User: The target is a carrier domain-containing protein from Alphaproteobacteria, possibly just one domain of it, and the binder is a 77-residue minibinder.

Target sequence: MQPDAIYPQLGEIFREVFADPSLVITPDTKSSDISGWDSGRMIELIVAAETEFGIRFTTRDVDGMAKVADFVRLIAQKTGSAP

Starting binder: SGPSPRSRREALRLIREAIRSLERAISEAPPGETKWLNVLLDYAKDLDRLVVERPSRRAVLSAMEGAAWVARILRDQ

Here is the predicted structure of the unmutated complex.
């Protein structure tokens, strides 16, 4: 799946998880940029992305995520190689 | 209306096993690779507390589902 298609869908996940319909993500968005991004919200984001895109994240994948661009890159990689 | 004592005890056993597995994984993790594991540990501890303090059928199901999900994450790393 191409990043251009991923960003809109991931943006909807963020708006739902943070209950903020005006929330906009960018490639440089980090956890410090969004109020309330605690461990519970992080889990909700990961679970929602696994469900929405039909993929699985490893602990190493998540540890390597610094910003939304990393999230999108992993989704693109995993949806590009899914059977 | 409340969860059966058996199902509550089973949920606690599963989530506590997940907590022990997470603590072991954290202790064995390479430097700088514990961030997600600590997020998972906080989550598992919250589920344990929920089942202990406010047991309900939903809380028991959440803990059992959470424990299974944690086990999958640890297996797939």
């Amino acid at each position: 799946m191409q990043p251009d298609a991923i960003y809109p869908q991931l943006g909807e996940i963020f708006r739902e998880v943070f209950a903020d319909p005006s929330l906009v993500i960018t490639p440089d968005t980090k956890s410090s940029d969004i109020s309330g991004w605690d461990s519970g919200r992080m889990i909700e984001l990961i679970v929602a992305a696994e469900t929405e895109f039909g993929i699985r994240f490893t602990t190493r994948d998540v540890d390597g995520m610094a910003k939304v661009a990393d999230f999108v890159r992993l989704i693109a990689q995993k949806t590009g190689s899914a059977p | 209306s409340g969860p059966s004592p058996r199902s509550r005890r089973e949920a606690l056993r599963l989530i506590r096993e997940a907590i022990r597995s997470l603590e072991r994984a954290i202790s064995e993790a390479p430097p700088g690779e514990t961030k997600w594991l600590n997020v998972l540990l906080d989550y598992a501890k919250d589920l344990d507390r929920l089942v202990v303090e406010r047991p309900s059928r939903r809380a028991v199901l959440s803990a059992m589902e959470g424990a299974a999900w944690v086990a999958r994450i640890l297996r797939d790393q």

Where do they meet?

Expert: The site is mostly helical. The target's Met42, Ile43, Ile46, Val47 and Val62 form a hydrophobic patch, accompanied by polar Ser39 and Thr59 and charged Glu50, Arg56, Arg60 and Asp63. The starting binder, the current lead, meets it mainly through helices 2 and 3. All structures and binding outcomes here are computed predictions, not measurements.

User: What happens to binding if we change the binder's Asp76 to Glu?

Expert: Asp76, in helix 3, only grazes the target's Thr58. Predicted binding is roughly unchanged, so Asp stays. The longer Glu forms a salt bridge with the target's Arg56, but competition from water may leave that pairing worth little.

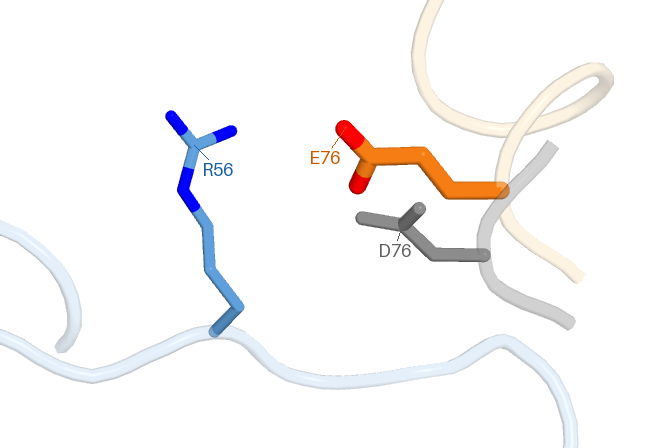
Binder Asp76 to Glu beside target Arg56, with the old side chain gray, the new one orange and the target blue. Each close-up shows one of several predicted models, with close polar atoms joined by dashes; the text goes by what most predictions agree on, which may be fewer bonds.

User: Is the Arg72 to Phe variant a stronger or weaker binder than the current lead?

Expert: Arg72, in helix 3, forms a salt bridge with the target's Glu50 and rests against its Arg56 despite their like charges. The variant is predicted to be weaker and is dropped. It has no reliable modelled placement, so losing the salt bridge is only a plausible explanation.

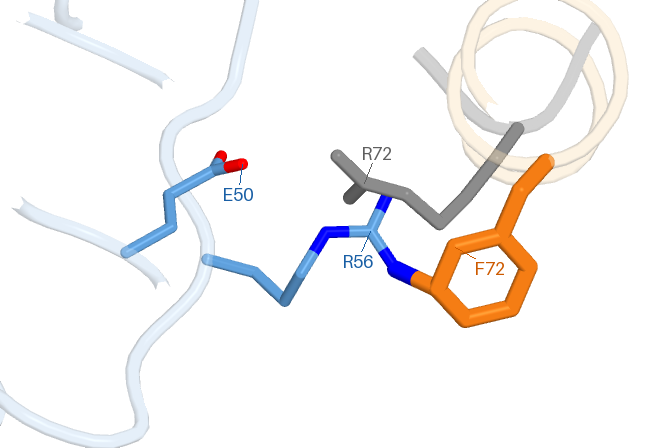
Binder Arg72 to Phe, with target Glu50 and Arg56.

User: Should Lys35 to Ser with Asp76 to Gly be considered a gain-of-binding variant?

Expert: Lys35, in helix 2, lies against the target's Asp63 and makes hydrogen bonds to Asp63 and Met65, while Asp76 skims its Thr58. No, the pair loses predicted binding, and the model cannot place it with confidence. Ser may give up contacts and Gly may loosen helix 3, but their effects cannot be separated.

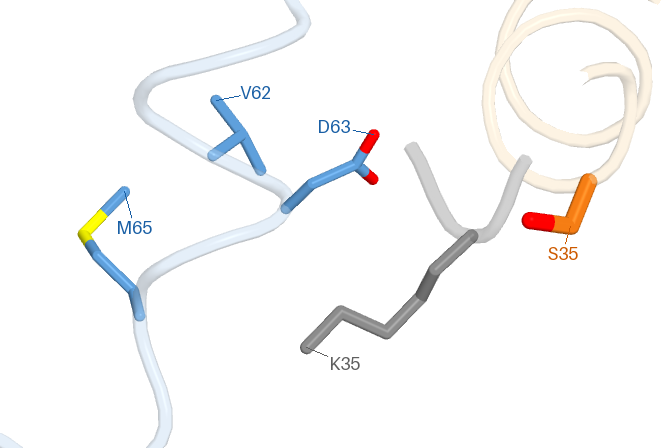
Binder Lys35 to Ser, with target Val62, Asp63 and Met65.

User: What happens if we go with Thr34 to Asn and Gln77 to Phe?

Expert: Thr34, in helix 2, brushes the target's Asp63, and Gln77, at the binder's tail, sits against and hydrogen-bonds to the target's Thr59. Predicted binding gets weaker, with no dependable bound structure. Phe cannot make that side-chain hydrogen bond, though either substitution could be responsible.

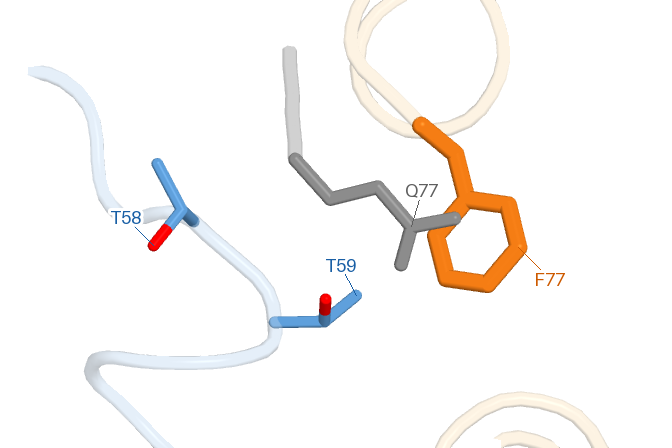
Binder Gln77 to Phe, with target Thr58 and Thr59.

User: Is Asp76 to Gln stronger or weaker than the current lead?

Expert: Asp76 has just its faint contact with the target's Thr58. The variant is predicted to be about on par and is not kept. Gln lightly touches the target's Arg56. Since Asp, Glu and Gln fare alike, negative charge seems dispensable here.

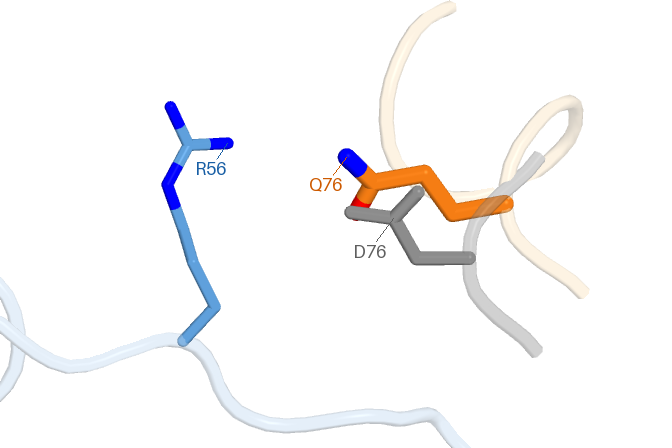
Binder Asp76 to Gln, with target Arg56.

User: Does Val39 to Leu count as a gain of binding?

Expert: Val39, in helix 2, nestles against the target's Ser39 and Ile43. No, the prediction is neutral, so Val stays. Leu keeps only Ser39, while binder Lys35 loses its backbone hydrogen bond to target Asp63 and binder Trp36 leaves target Met42. The contacts do not explain why these losses cost so little.

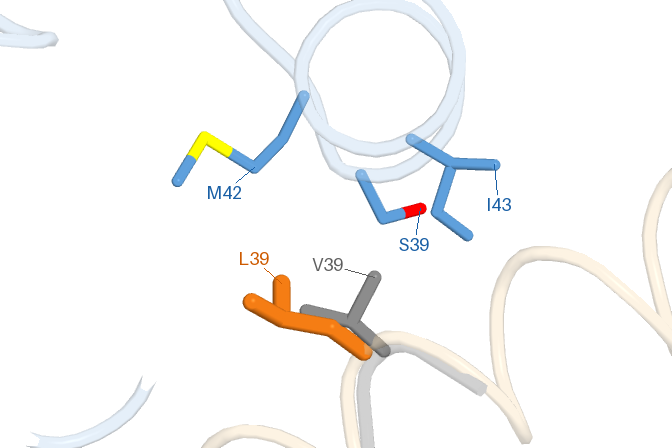
Binder Val39 to Leu, with target Ser39, Met42 and Ile43.

User: What does Ala59 to Val do to binding?

Expert: The binder's Ala59, in helix 3, has no lasting contact with the target. Predicted binding hardly moves, and Ala stays. Val makes no steady contact either, which probably explains this, although binder Gln77 stops resting against target Thr59.

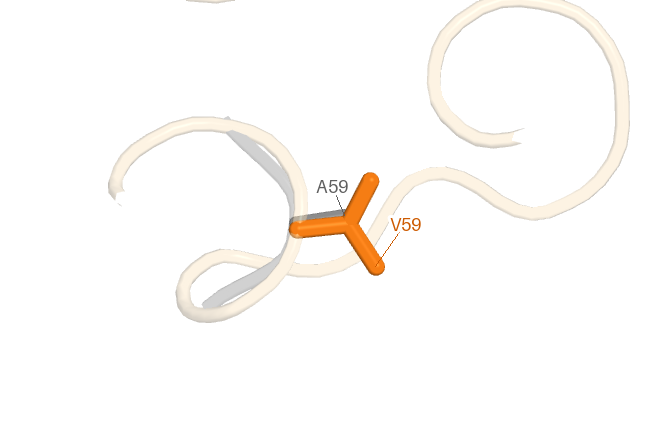
Binder Ala59 to Val, with the old binder overlaid on the new pose and no target residue near enough to draw.

User: Is the Tyr43 to Phe variant stronger or weaker?

Expert: The binder's Tyr43, in helix 2, leans on the target's Ile43. Neither, it is predicted to be about level, and Tyr remains. Phe keeps the same contact, suggesting that the hydroxyl adds little.

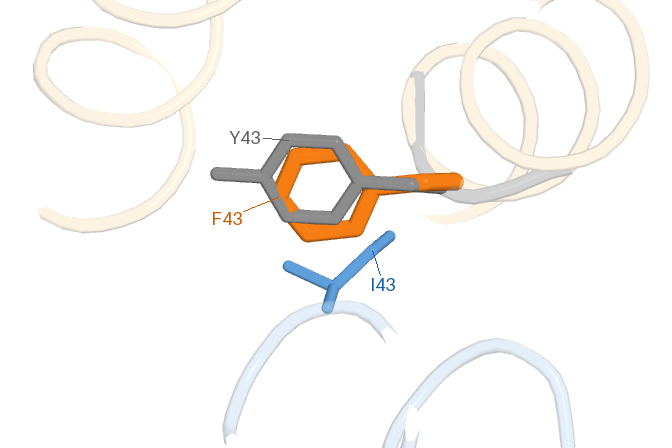
Binder Tyr43 to Phe, with target Ile43.

User: Should Leu40 to Met with Trp69 to Tyr be considered a gain-of-binding variant?

Expert: Leu40, in helix 2, has no steady target contact, while Trp69, in helix 3, covers the target's Ile43 and Val47. Yes, the predicted gain is large, and this becomes the current lead. Tyr69 keeps both contacts, and Met40 just reaches the target's Ile43 and Thr59. Binder Tyr43 now meets target Gly40, though binder Lys35 loses its hold on target Asp63. A smaller ring and a flexible Met may let the helices settle better, but neither can take sole credit.

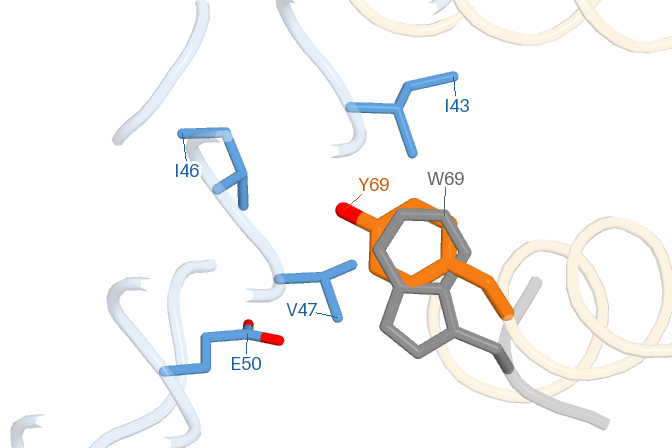
Binder Trp69 to Tyr, with target Ile43, Ile46, Val47 and Glu50.

User: What happens to binding if we go with Trp36 to Phe?

Expert: Trp36, in helix 2, contacts the target's Met42, Ile43, Ile46, Thr59 and Val62, and its backbone hydrogen-bonds to Asp63. Predicted binding improves greatly, and Phe36 joins the current lead. Phe gives up Met42 and Ile46 but keeps the rest, while binder Val39 gains target Met42 and binder Lys35 returns to target Asp63. The smaller ring probably fits the patch better and lets its neighbors close in.

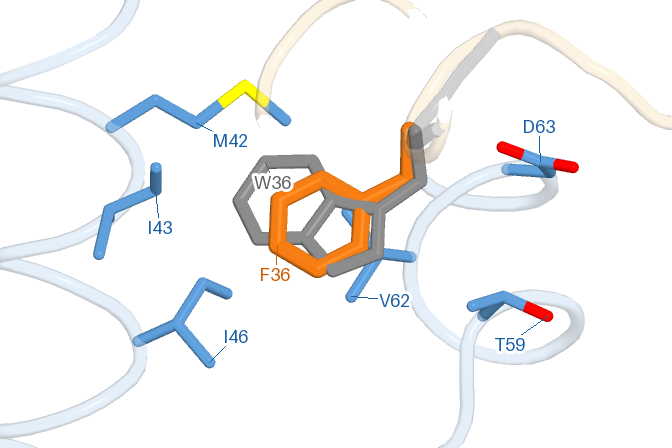
Binder Trp36 to Phe, with target Met42, Ile43, Ile46, Thr59, Val62 and Asp63.

User: Is Lys35 to His with Phe36 to Leu stronger or weaker than the current lead?

Expert: Lys35 rests on the target's Asp63, and Phe36 on its Ile43, Thr59 and Val62. The variant is predicted to be far weaker and is set aside. His35 keeps its contact and adds a backbone hydrogen bond to Asp63, but Leu36 loses Ile43. Leu may underfill the patch, though His could share the blame.

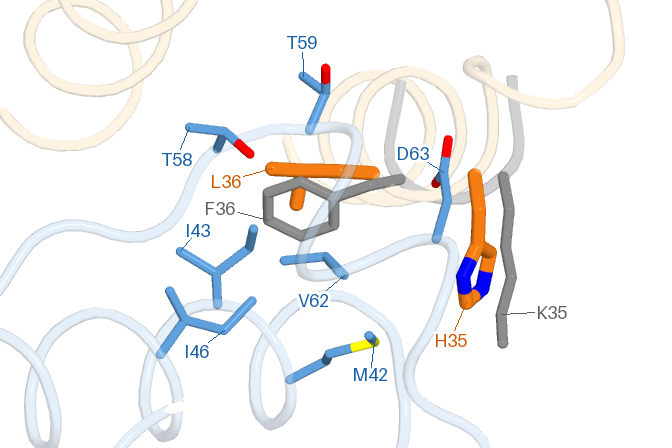
Binder Phe36 to Leu and Lys35 to His, with target Met42, Ile43, Ile46, Thr59, Val62 and Asp63.

User: Is Ser27 to Ala a gain-of-binding variant?

Expert: Ser27, in helix 1, makes no consistent target contact. No, the modelled effect is neutral, and Ser stays. Ala is likewise out of contact, which is the likely reason.

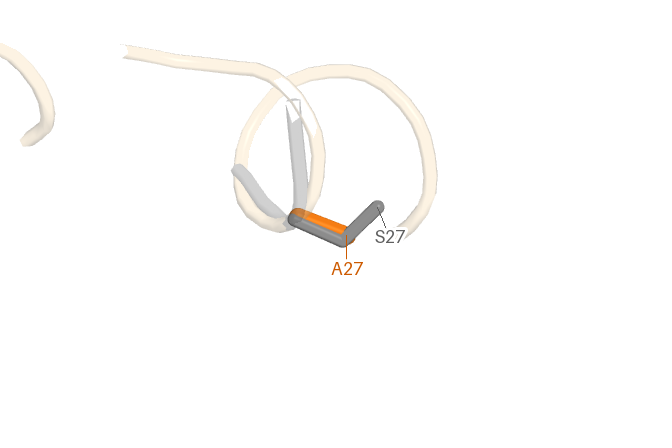
Binder Ser27 to Ala, with no target residue near enough to draw.

User: What happens with Phe36 to Trp and Met40 to Phe together?

Expert: Phe36 sits on the target's Ile43, Thr59 and Val62, and Met40 grazes the first two. Predicted binding gets much weaker, and no reliable placement emerges. Trp36 has already fared worse than Phe, but it could be placed alongside Met40, so a second bulky ring one turn away may add crowding.

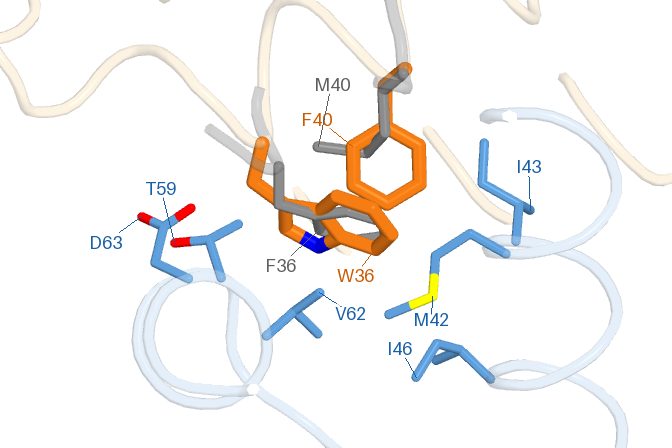
Binder Phe36 to Trp and Met40 to Phe, with target Met42, Ile43, Ile46, Thr59, Val62 and Asp63.

User: Does Asp46 to Lys with Tyr69 to Thr make a stronger or weaker binder?

Expert: The binder's Asp46, in helix 2, has no steady target contact, while Tyr69 lies on the target's Ile43 and Val47. The prediction is stronger, and both substitutions enter the current lead. Lys46 brushes target Ser39, and Thr69 only skims Ile43 and Val47. Binder Phe36 gains target Met42, binder Leu37 meets target Thr59, and binder Asp42 hydrogen-bonds to Ser39. Less bulk at 69 or the charge reversal at 46 may seat helix 2 more closely, but neither is tested alone.

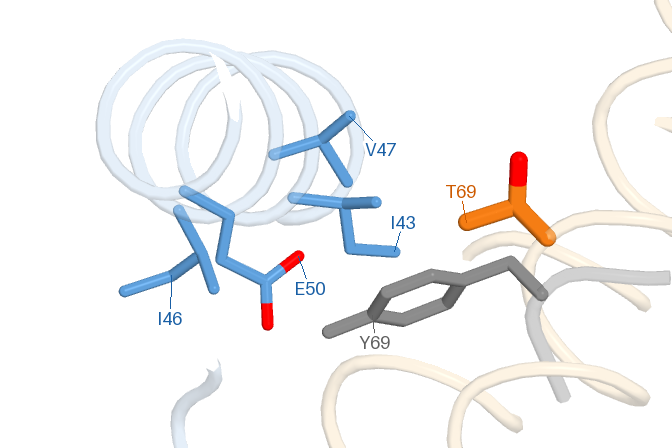
Binder Tyr69 to Thr, with target Ile43, Ile46, Val47 and Glu50.

User: Should Thr34 to Asn alone be considered a gain of binding?

Expert: Thr34 makes only glancing contact with the target's Asp63. No, it is predicted to be neutral, so Thr stays. Asn touches Asp63 just as lightly. This points toward Gln77 to Phe as the trouble in the earlier pair, although the surrounding design has since changed.

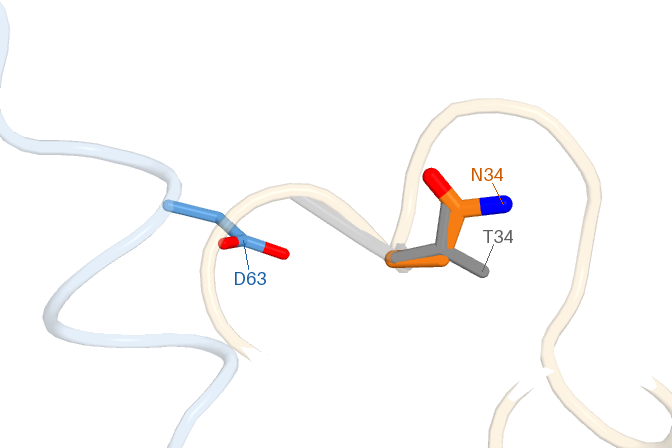
Binder Thr34 to Asn, with target Asp63.

User: What happens to binding if we go with Gly32 to Tyr and Asp42 to Leu?

Expert: Gly32, in a binder loop, grazes the target's Asp63, while Asp42, in helix 2, touches and hydrogen-bonds to the target's Ser39. Predicted binding gets weaker, so the current lead stands. Tyr32 adds no real contact, and Leu42 meets Ser39 without the hydrogen bond. The binder also loses Lys35's backbone bond to Asp63, Phe36's contact with target Met42 and Tyr43's with Ser39. Losing either a polar anchor or a flexible Gly could shift helix 2.

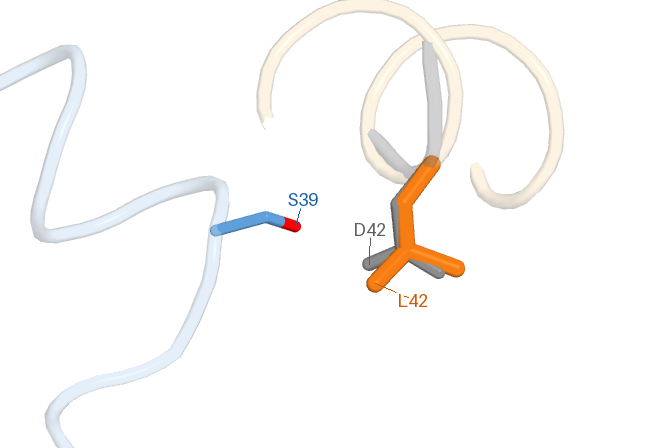
Binder Asp42 to Leu, with target Ser39.

User: Which design is best overall?

Expert: It carries Trp36 to Phe, Leu40 to Met, Asp46 to Lys and Trp69 to Thr. It is predicted to bind far better than the start, with a confidently modelled interface.

Its sequence: SGPSPRSRREALRLIREAIRSLERAISEAPPGETKFLNVMLDYAKKLDRLVVERPSRRAVLSAMEGAATVARILRDQ

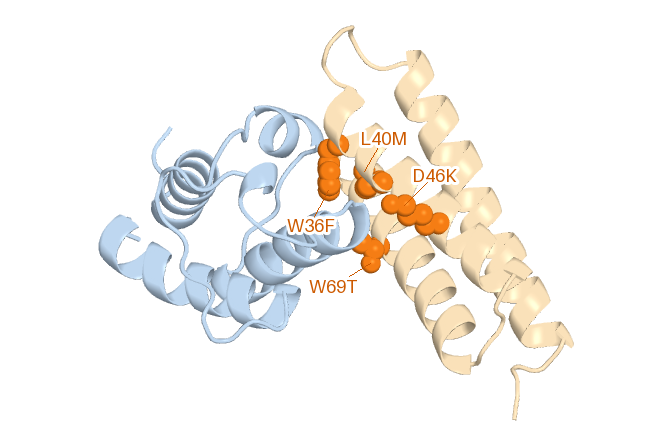
The whole final complex, with the target pale blue, the binder pale orange and side chains that differ from the start as orange spheres.

User: What does this target want from a binder?

Expert: The predictions favor a closely fitting hydrophobic face on helix 2. Its center is Phe36, against the target's Met42, Ile43, Thr59 and Val62, supported by the binder's Leu37, Val39, a flexible Met40 and an aromatic ring at 43. Binder position 69 does not appear to need a large ring.

Around that face, they favor polar partners: binder Glu33 for target Arg60, Asp42 for Ser39, Arg72 for Glu50, Gln77 for Thr59, and the backbone of Lys35 and Phe36 for Asp63. Binder Asp76 pairs with target Arg56, though Glu and Gln do as well in the starting design.

They argue against Trp at binder position 36, including alongside Phe40, and against Phe at 72. Less certainly, since these come from paired substitutions, they disfavor Leu at 36 and hydrophobic replacements for the binder's Asp42 and Gln77.